Researcher: The target is a bacterial DUF3052 domain-containing protein: MPVTALFKRLNLKEQTEVLVLDAPDSFEAEVEALDDVPVYDDVRDIDEIAFALVFVMSEAQVEAAAEAIAPKAQADAIIWFAYPKITSKRYRCDFDRDTGWAALGELGFEGVRQVALDADWSALRFRRVNYTKTVKRDPNQAQTQQRKARVEKKS

The starting nanobody, numbered sequentially along its chain, is: QVQLQESGGGLVQAGGSLRLSCAASGITDSGVAMAWYRQTPGKQRERIAIINYRGTTIYVDSVKGRFTISRDDAKNTMYLQMNSLIPEDTAVYYCNLLIFRGIYGEDFWGRGTQVTVSS

Modelled complex:
């Protein structure tokens, strides 16, 4: 079965295993649709983290999850923290998009993208600070043609 | 059993200041958040400020820069300093405690204290 629209939107591509922490019952079907990859629900059961989806409602939960995940997160890990929308009538949250992430920052992660998951949940993607795919400039690789084409079109 | 008691409400002139207190008892959980809500007749109760266990604060735009929420964990007491009050701040103010138990949040409420801002 193909990966669901949710995990495609979360940029799950080539990762061979997935961590999903504390998913509410409303996400059970989406998690079960990941038949092609192992899904772990406990950080103790996975050795390295390339992709995670973590559900939180309090900054205390953000801190606990960040501390558990950070030692195992790969350099290019995709880490999503899902949290209740301000408009949710089902779930409370004691932080918001701009104020709840200090523990992740202290552990060397930065927020880079937000998506809506459903009516009650948003998710913020984190990555390690200073992880950058640097294109090495190598004279033997001389890949200047695309830049030259852009420059010639700009007058 | 969690109990919350507000105090410090009253009548104040526009432009004045008032400090609300909320004394809490029966809290056995760690990582709790505390908030102030207010309600005018015929409207829904709305959260105007929250402070969580790390001291992170969030305010609605209508009170930013004028109101300051704080907490004293040794006394289990939360405060709301209200400055530059305007008549639109007239409401019943409620203390709220939010306890998370797994993926559930449970709210506890005080009885409310009236704040009246006269022009």
């Amino acid at each position: 079965m193909p990966v669901t629209a949710l995990f495609k939107r979360l940029n799950l591509k080539e990762q061979t295993e997935v961590l999903v922490l504390d998913a509410p019952d409303s996400f059970e079907a989406e998690v079960e649709a990941l038949d092609d990859v192992p899904v772990y629900d406990d950080v103790r059961d996975i050795d390295e983290i390339a992709f995670a989806l973590v559900f939180v409602m309090s900054e205390a939960q953000v801190e606990a999850a960040a501390e558990a995940i950070a030692p195992k997160a790969q350099a290019d890990a995709i880490i999503w923290f899902a949290y209740p929308k301000i408009t949710s009538k089902r779930y409370r949250c004691d932080f918001d998009r701009d104020t709840g992430w200090a523990a992740l920052g202290e552990l060397g992660f930065e927020g880079v993208r937000q998506v809506a998951l459903d009516a009650d949940w948003s998710a913020l993607r984190f990555r390690r600070v200073n992880y950058t795919k640097t294109v090495k400039r190598d004279p033997n690789q001389a890949q200047t043609q695309q830049r030259k084409a852009r420059v010639e079109k700009k007058s | 059993q969690v109990q919350l008691q507000e105090s410090g409400g009253g009548l104040v002139q526009a432009g004045g200041s008032l400090r609300l207190s909320c004394a809490a008892s029966g809290i056995t959980d760690s990582g709790v958040a505390m908030a102030w809500y207010r309600q005018t007749p015929g409207k829904q109760r709305e959260r105007i400020a929250i402070i969580n266990y790390r001291g992170t604060t969030i305010y609605v735009d209508s009170v930013k820069g004028r109101f300051t929420i704080s907490r004293d964990d040794a006394k289990n007491t939360m405060y709301l300093q209200m400055n530059s009050l305007i008549p639109e701040d007239t409401a019943v103010y409620y203390c709220n405690l939010l306890i998370f138990r797994g993926i559930y949040g449970e709210d506890f409420w005080g009885r409310g204290t009236q704040v009246t801002v006269s022009s």

Modeller: All structures and binding outcomes here are computed predictions, and none has been measured in an experiment.

Researcher: The first mutant changes the binder's arginine 54 to histidine and glycine 105 to leucine. What happens?

Modeller: Arg54, in CDR2, forms salt bridges with target Glu59, Glu63 and Glu106, while Gly105, in CDR3, has no steady contact. The mutant is predicted to bind far worse, and no reliable pose emerges. Mostly neutral histidine may suit that acidic patch poorly, or leucine may disturb CDR3.

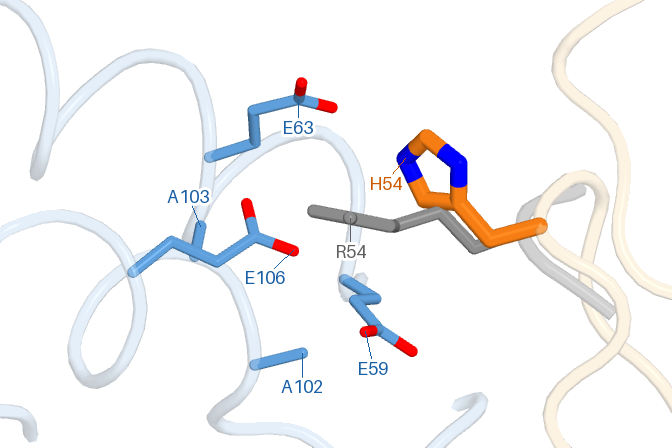
Arginine 54 to histidine, overlaid on the earlier pose near target Glu59, Glu63 and Glu106, with the old side chain gray, the new orange and target residues blue. These views use one predicted model apiece and draw its polar contacts as dashes; only those that persist from model to model count as bonds in the text.

Researcher: What about leucine 98 to glutamate with phenylalanine 100 to lysine?

Modeller: Both CDR3 residues rest against target Arg92, and Phe100 also meets target Met57, Ser58 and Asp94. Predicted binding is much weaker. The binder cannot be placed with confidence, perhaps because two charged side chains cannot replace that nonpolar packing.

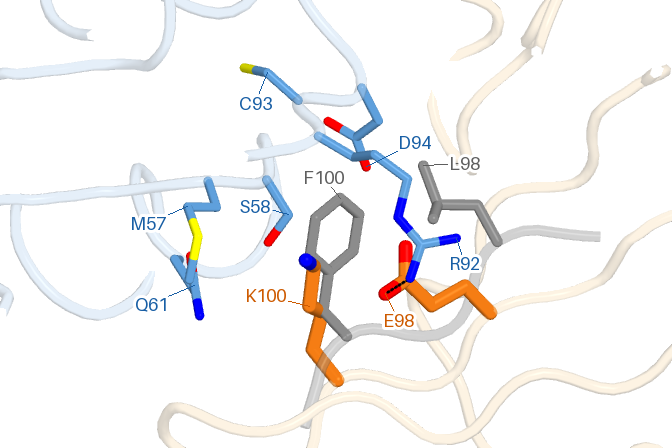
Leucine 98 to glutamate and phenylalanine 100 to lysine, near target Met57, Ser58, Arg92 and Asp94.

Researcher: And arginine 54 to lysine with glycine 102 to lysine?

Modeller: Arg54 has its salt bridges, and Gly102 in CDR3 grazes target Met57 and Gln61. This scores about level with the parent sequence, which is retained. Lys54 lies against target Glu59 without the bridges, and Lys102 reaches target Asp22. Either the bridges matter little or the new contact compensates.

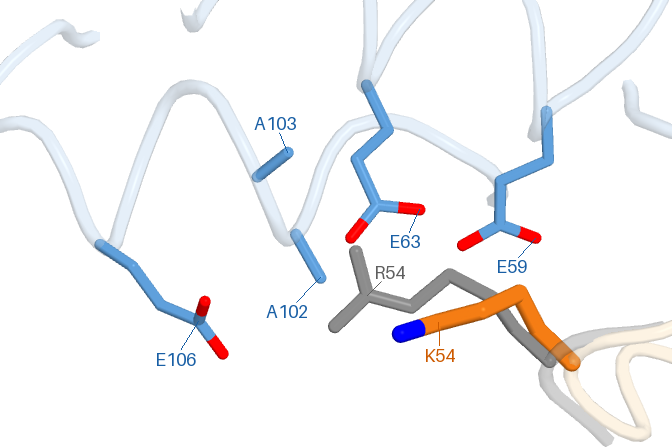
Arginine 54 to lysine, near target Glu59, Glu63 and Glu106.

Researcher: How does glycine 31 to aspartate with isoleucine 103 to threonine fare?

Modeller: Gly31 in CDR1 only brushes target Asp94, as Ile103 in CDR3 does target Met57. The pair is predicted to strengthen binding and enters the parent sequence. Asp31 hydrogen-bonds to target Ser58 and touches Ala60, while Thr103 meets target Asp22. Together these gains seem to outweigh placing Asp31 near the like charge of target Asp94.

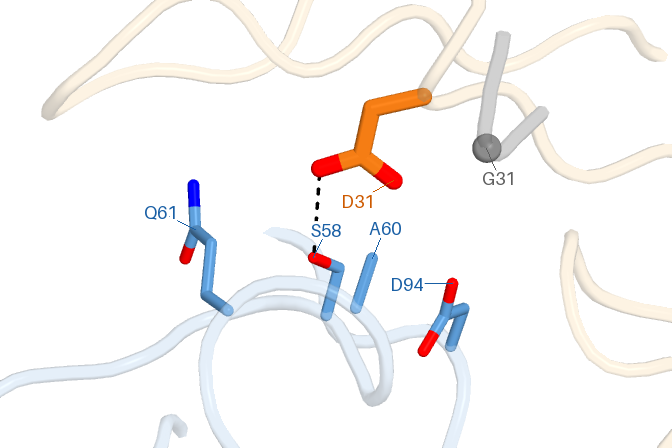
Glycine 31 to aspartate, near target Ser58, Ala60 and Asp94.

Researcher: What follows from phenylalanine 100 to tyrosine and threonine 103 to tyrosine?

Modeller: Phe100 now covers target Met57, Ser58 and Asp94, and Thr103 touches target Asp22. The mutant scores below the parent sequence. Yet Tyr100 adds hydrogen bonds to the target backbone at Met57, Arg92 and Asp94, and Tyr103 bonds to target Asp22. These bonds may not repay the cost of taking the hydroxyls out of water and fitting larger side chains.

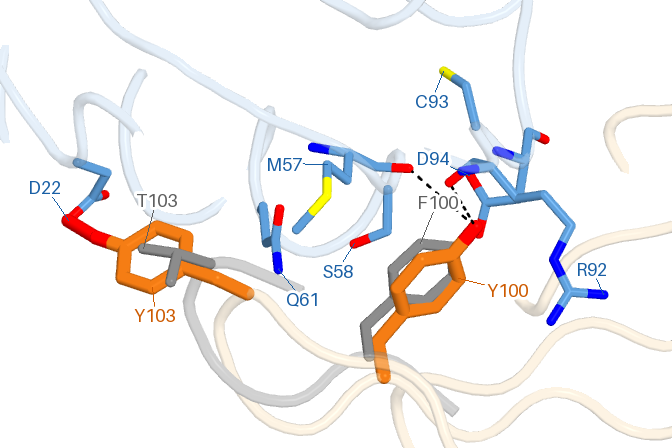
Phenylalanine 100 to tyrosine and threonine 103 to tyrosine, near target Asp22, Met57, Arg92 and Asp94.

Researcher: What about aspartate 31 to serine with asparagine 52 to arginine?

Modeller: Asp31 bonds to target Ser58, and Asn52 in CDR2 hydrogen-bonds to target Glu59 and the Asp94 backbone. This is predicted to bind far worse. There is no dependable pose to inspect, but long arginine probably cannot reproduce asparagine's short-range bonds, and losing Asp31 may add to the cost.

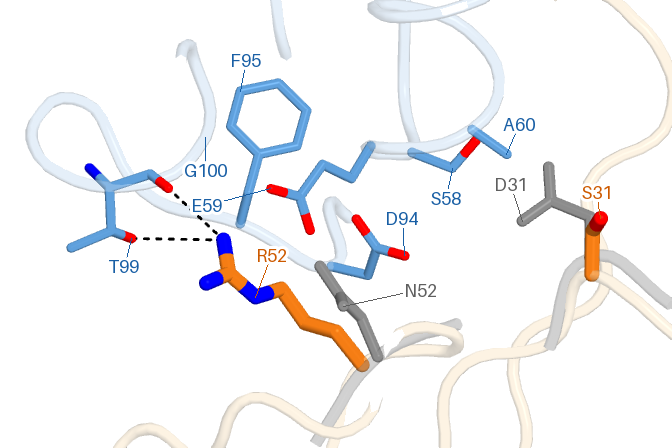
Aspartate 31 to serine and asparagine 52 to arginine, near target Ser58, Glu59 and Asp94.

Researcher: And aspartate 31 to alanine with tyrosine 104 to phenylalanine?

Modeller: Asp31 contacts target Ser58 and Ala60, while Tyr104 in CDR3 hardly reaches target Met57. Predicted binding is far weaker, with no trustworthy pose. Alanine cannot make aspartate's hydrogen bond, but the starting design managed with glycine there, so the lost tyrosine hydroxyl may also matter.

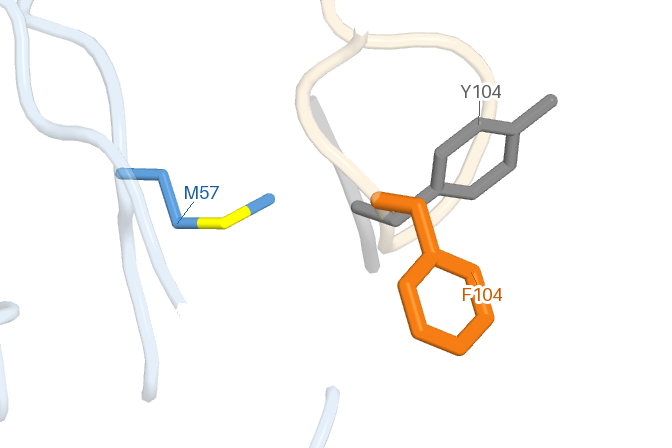
Tyrosine 104 to phenylalanine, overlaid on the earlier pose beside target Met57.

Researcher: What does arginine 54 to tyrosine do alone?

Modeller: In this parent sequence, Arg54 lies against target Glu59 and forms a salt bridge with it. The change is predicted to weaken binding. Tyr54 touches target Glu59 and Ala60 and hydrogen-bonds to Glu63, but this acidic helix probably prefers a flexible, positive side chain.

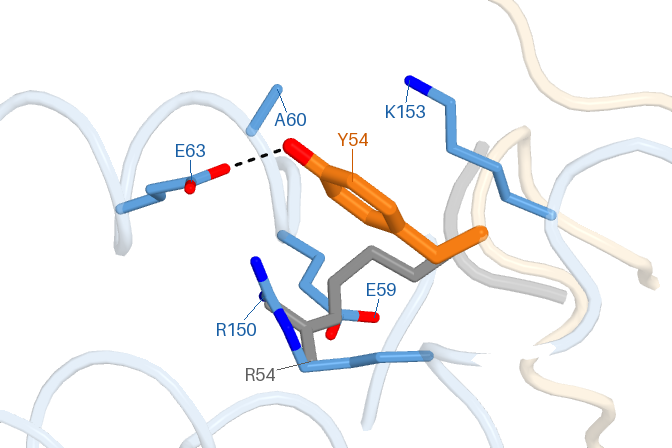
Arginine 54 to tyrosine near target Glu59, Ala60 and Glu63, with the old binder overlaid on the new pose.

Researcher: And aspartate 107 to glutamate?

Modeller: Asp107 in CDR3 forms a salt bridge with target Arg92. Predicted binding is essentially unchanged, so aspartate stays. Glu107 makes the same bridge, suggesting that the flexible arginine accommodates either length of acid.

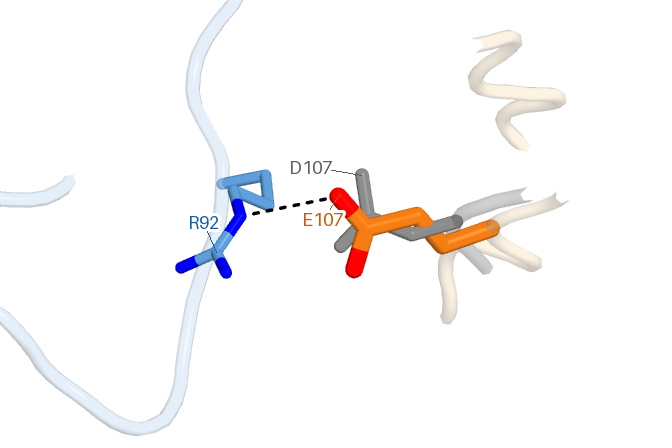
Aspartate 107 to glutamate, beside target Arg92.

Researcher: How about glycine 105 to serine?

Modeller: Gly105 now skims target Met57. This mutant is predicted to bind better and becomes the parent sequence. Ser105 makes only glancing contact with target Met57 and Arg92, which does not explain the gain. Being less flexible than glycine, serine may steady CDR3.

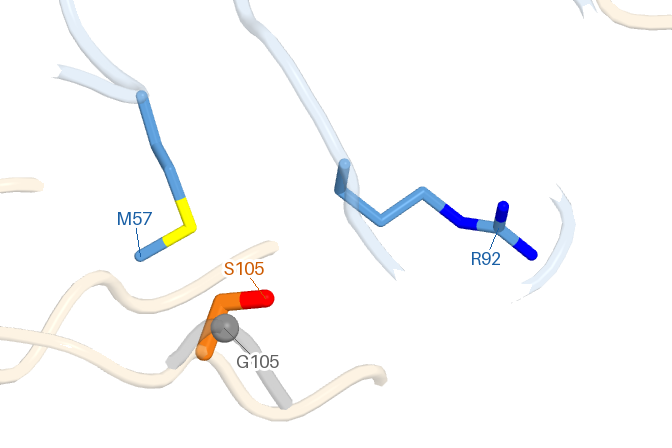
Glycine 105 to serine, near target Met57 and Arg92.

Researcher: What happens with glycine 102 to alanine plus aspartate 107 to glutamate?

Modeller: The Gly102 backbone hydrogen-bonds to target Gln61, and Asp107 pairs with target Arg92. The mutant scores about the same and is not kept. Glu107 holds the bridge, and the backbone of binder Arg101 takes over the Gln61 bond, which may offset its loss at Ala102. Binder Phe100 also loses contact with target Arg92 and Cys93.

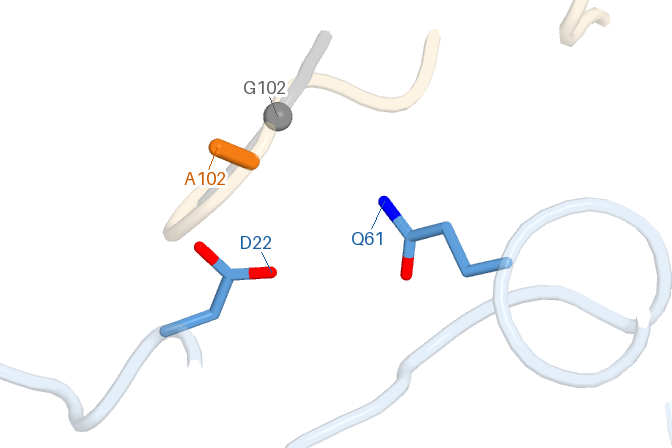
Glycine 102 to alanine, near target Asp22 and Gln61.

Researcher: And tyrosine 53 to serine plus aspartate 107 to glutamate?

Modeller: Tyr53 in CDR2 by now only grazes target Ala60, and Asp107 pairs with target Arg92. This scores above the parent sequence, and both changes carry forward. Those contacts persist, while binder Arg54 gains contact with target Ala60 and loses its Glu59 bridge, and binder Phe100 leaves target Arg92 and Cys93. Since glutamate alone makes no clear difference in an earlier mutant, removing an underused ring plausibly helps CDR2 settle, though Ser53 is not examined alone.

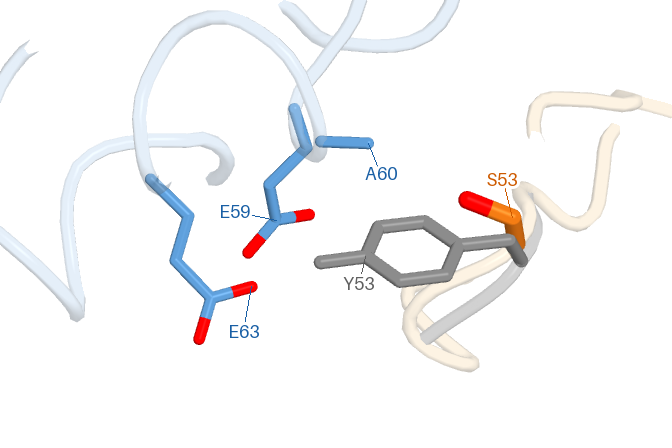
Tyrosine 53 to serine, near target Glu59, Ala60 and Glu63.

Researcher: What does arginine 54 to lysine do by itself?

Modeller: Arg54 now rests on target Glu59 and Ala60 and forms a salt bridge with Glu63. Predicted binding is about equal, and arginine stays. Lys54 reproduces these contacts, so a positive charge on a long chain seems sufficient.

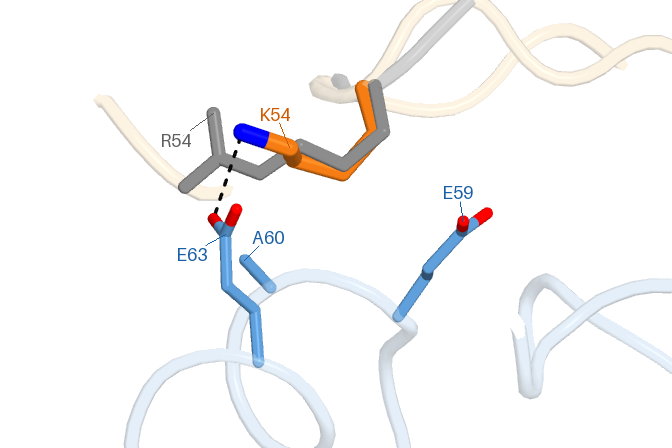
Arginine 54 to lysine, near target Glu59, Ala60 and Glu63.

Researcher: What about serine 53 to valine with glutamate 107 to tryptophan?

Modeller: Ser53 brushes target Ala60, and Glu107 bridges to target Arg92. The pair is predicted to weaken binding greatly. Val53 remains peripheral, Trp107 lies against Arg92 without a salt bridge, and binder Arg54 loses target Ala60. The missing charge pair is the likeliest cause, although valine may contribute.

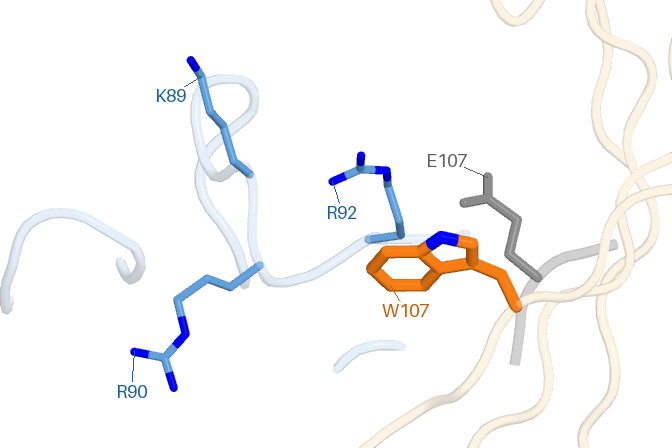
Glutamate 107 to tryptophan, near target Lys89, Arg90 and Arg92.

Researcher: And threonine 56 to arginine with phenylalanine 100 to leucine?

Modeller: Thr56 in CDR2 hydrogen-bonds to target Glu59, and Phe100 covers target Met57, Ser58 and Asp94. The mutant scores far below the parent sequence. The contacts do not show why: Arg56 gains a salt bridge to target Glu59 and a bond to the Thr99 backbone, and Leu100 keeps the ring's partners. Leucine may fill the space less well, or arginine may crowd CDR2.

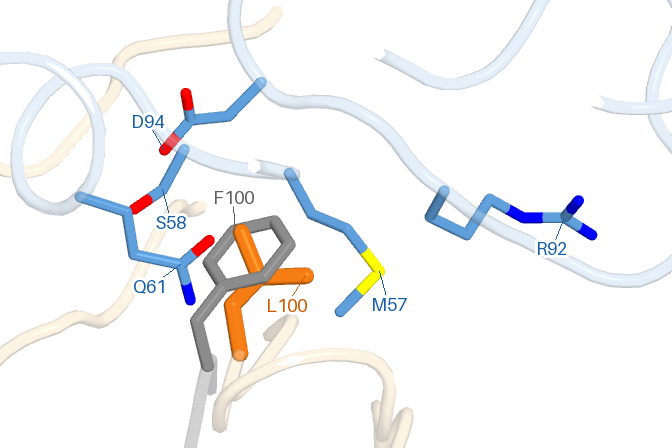
Phenylalanine 100 to leucine, near target Met57, Ser58 and Asp94.

Researcher: How does leucine 98 to isoleucine fare?

Modeller: Leu98 sits against target Arg92. The mutant is predicted to bind much worse. Ile98 touches target Lys89 instead, binder Phe100 picks up Arg92, and binder Arg54 loses target Ala60. Isoleucine is the same size but branches closer to the backbone, which may shift how the whole binder sits.

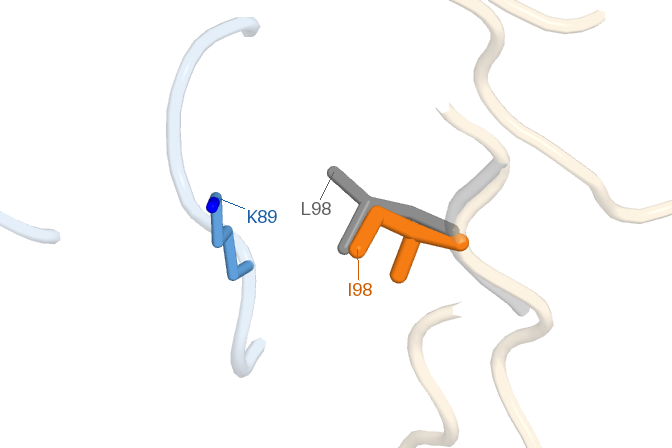
Leucine 98 to isoleucine beside target Lys89, with the old binder overlaid on the new pose.

Researcher: What about isoleucine 58 to leucine with phenylalanine 100 to leucine?

Modeller: Binder Ile58, in CDR2, rests on target Phe95 and Asp96, and Phe100 on target Met57, Ser58 and Asp94. Predicted binding is weaker. Both leucines keep those partners, and Leu58 adds target Thr99, so the contacts leave the drop unexplained. Both mutants with Leu100 lose ground, hinting that the flat ring matters, though neither isolates it.

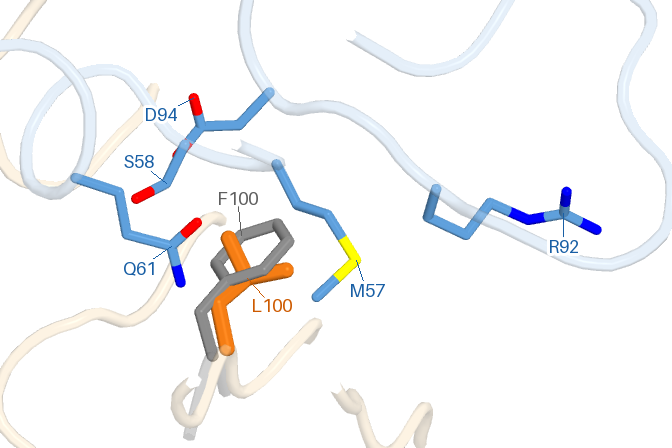
Phenylalanine 100 to leucine, among target Met57, Ser58, Arg92 and Asp94.

Researcher: And aspartate 31 to glutamate with asparagine 52 to arginine?

Modeller: Asp31 bonds to target Ser58, and Asn52 to target Glu59 and the Asp94 backbone. This is predicted to bind far worse. Glu31 keeps its bond, while Arg52 forms a salt bridge with Glu59 and bonds to the target backbone at Thr99 instead of Asp94. Binder Ile58 loses target Phe95 and Asp96. Arginine's bulk probably displaces CDR2, which would fit both mutants carrying it, though each also alters position 31.

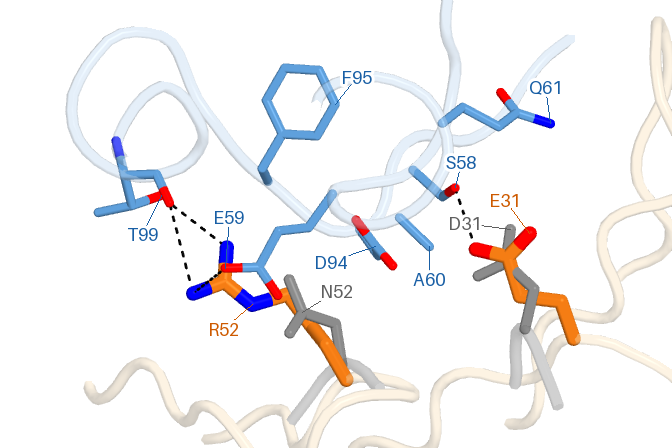
Aspartate 31 to glutamate and asparagine 52 to arginine, near target Ser58, Glu59, Asp94 and Thr99.

Researcher: Which design is best overall?

Modeller: It combines glycine 31 to aspartate, tyrosine 53 to serine, isoleucine 103 to threonine, glycine 105 to serine and aspartate 107 to glutamate. It is predicted to bind far better than the start, with a confidently modelled interface.

Its sequence is: QVQLQESGGGLVQAGGSLRLSCAASGITDSDVAMAWYRQTPGKQRERIAIINSRGTTIYVDSVKGRFTISRDDAKNTMYLQMNSLIPEDTAVYYCNLLIFRGTYSEEFWGRGTQVTVSS

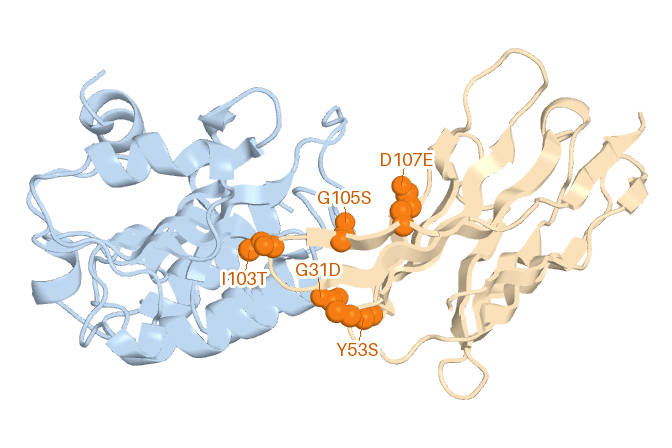
The final complex, with the target pale blue, the binder pale orange and side chains that differ from the start as orange spheres.

Researcher: What does this target want from a binder?

Modeller: The predictions favor close packing on the target loop from Arg92 to Asp96, supplied by binder Ala33, Ile50, Ile58, Leu98 and Phe100. Shape appears to matter, with leucine preferred at 98 and probably phenylalanine at 100. They also favor compact hydrogen-bonding groups: Asp31 for target Ser58, and Asn52 and Thr56 for target Glu59. Arginine or lysine suits binder position 54, facing the acidic helix, and an acid suits 107, facing target Arg92. At the edges they favor small residues: Ser53, Ser105, Gly102 by target Gln61 and Thr103 by target Asp22.

They disfavor isoleucine at 98 and tyrosine at 54. Judging from paired changes, also avoid arginine at 52 or 56, charges at 98 and 100, and losing the acid at 31 or 107. Extra hydrogen bonds or salt bridges do not by themselves bring stronger predicted binding.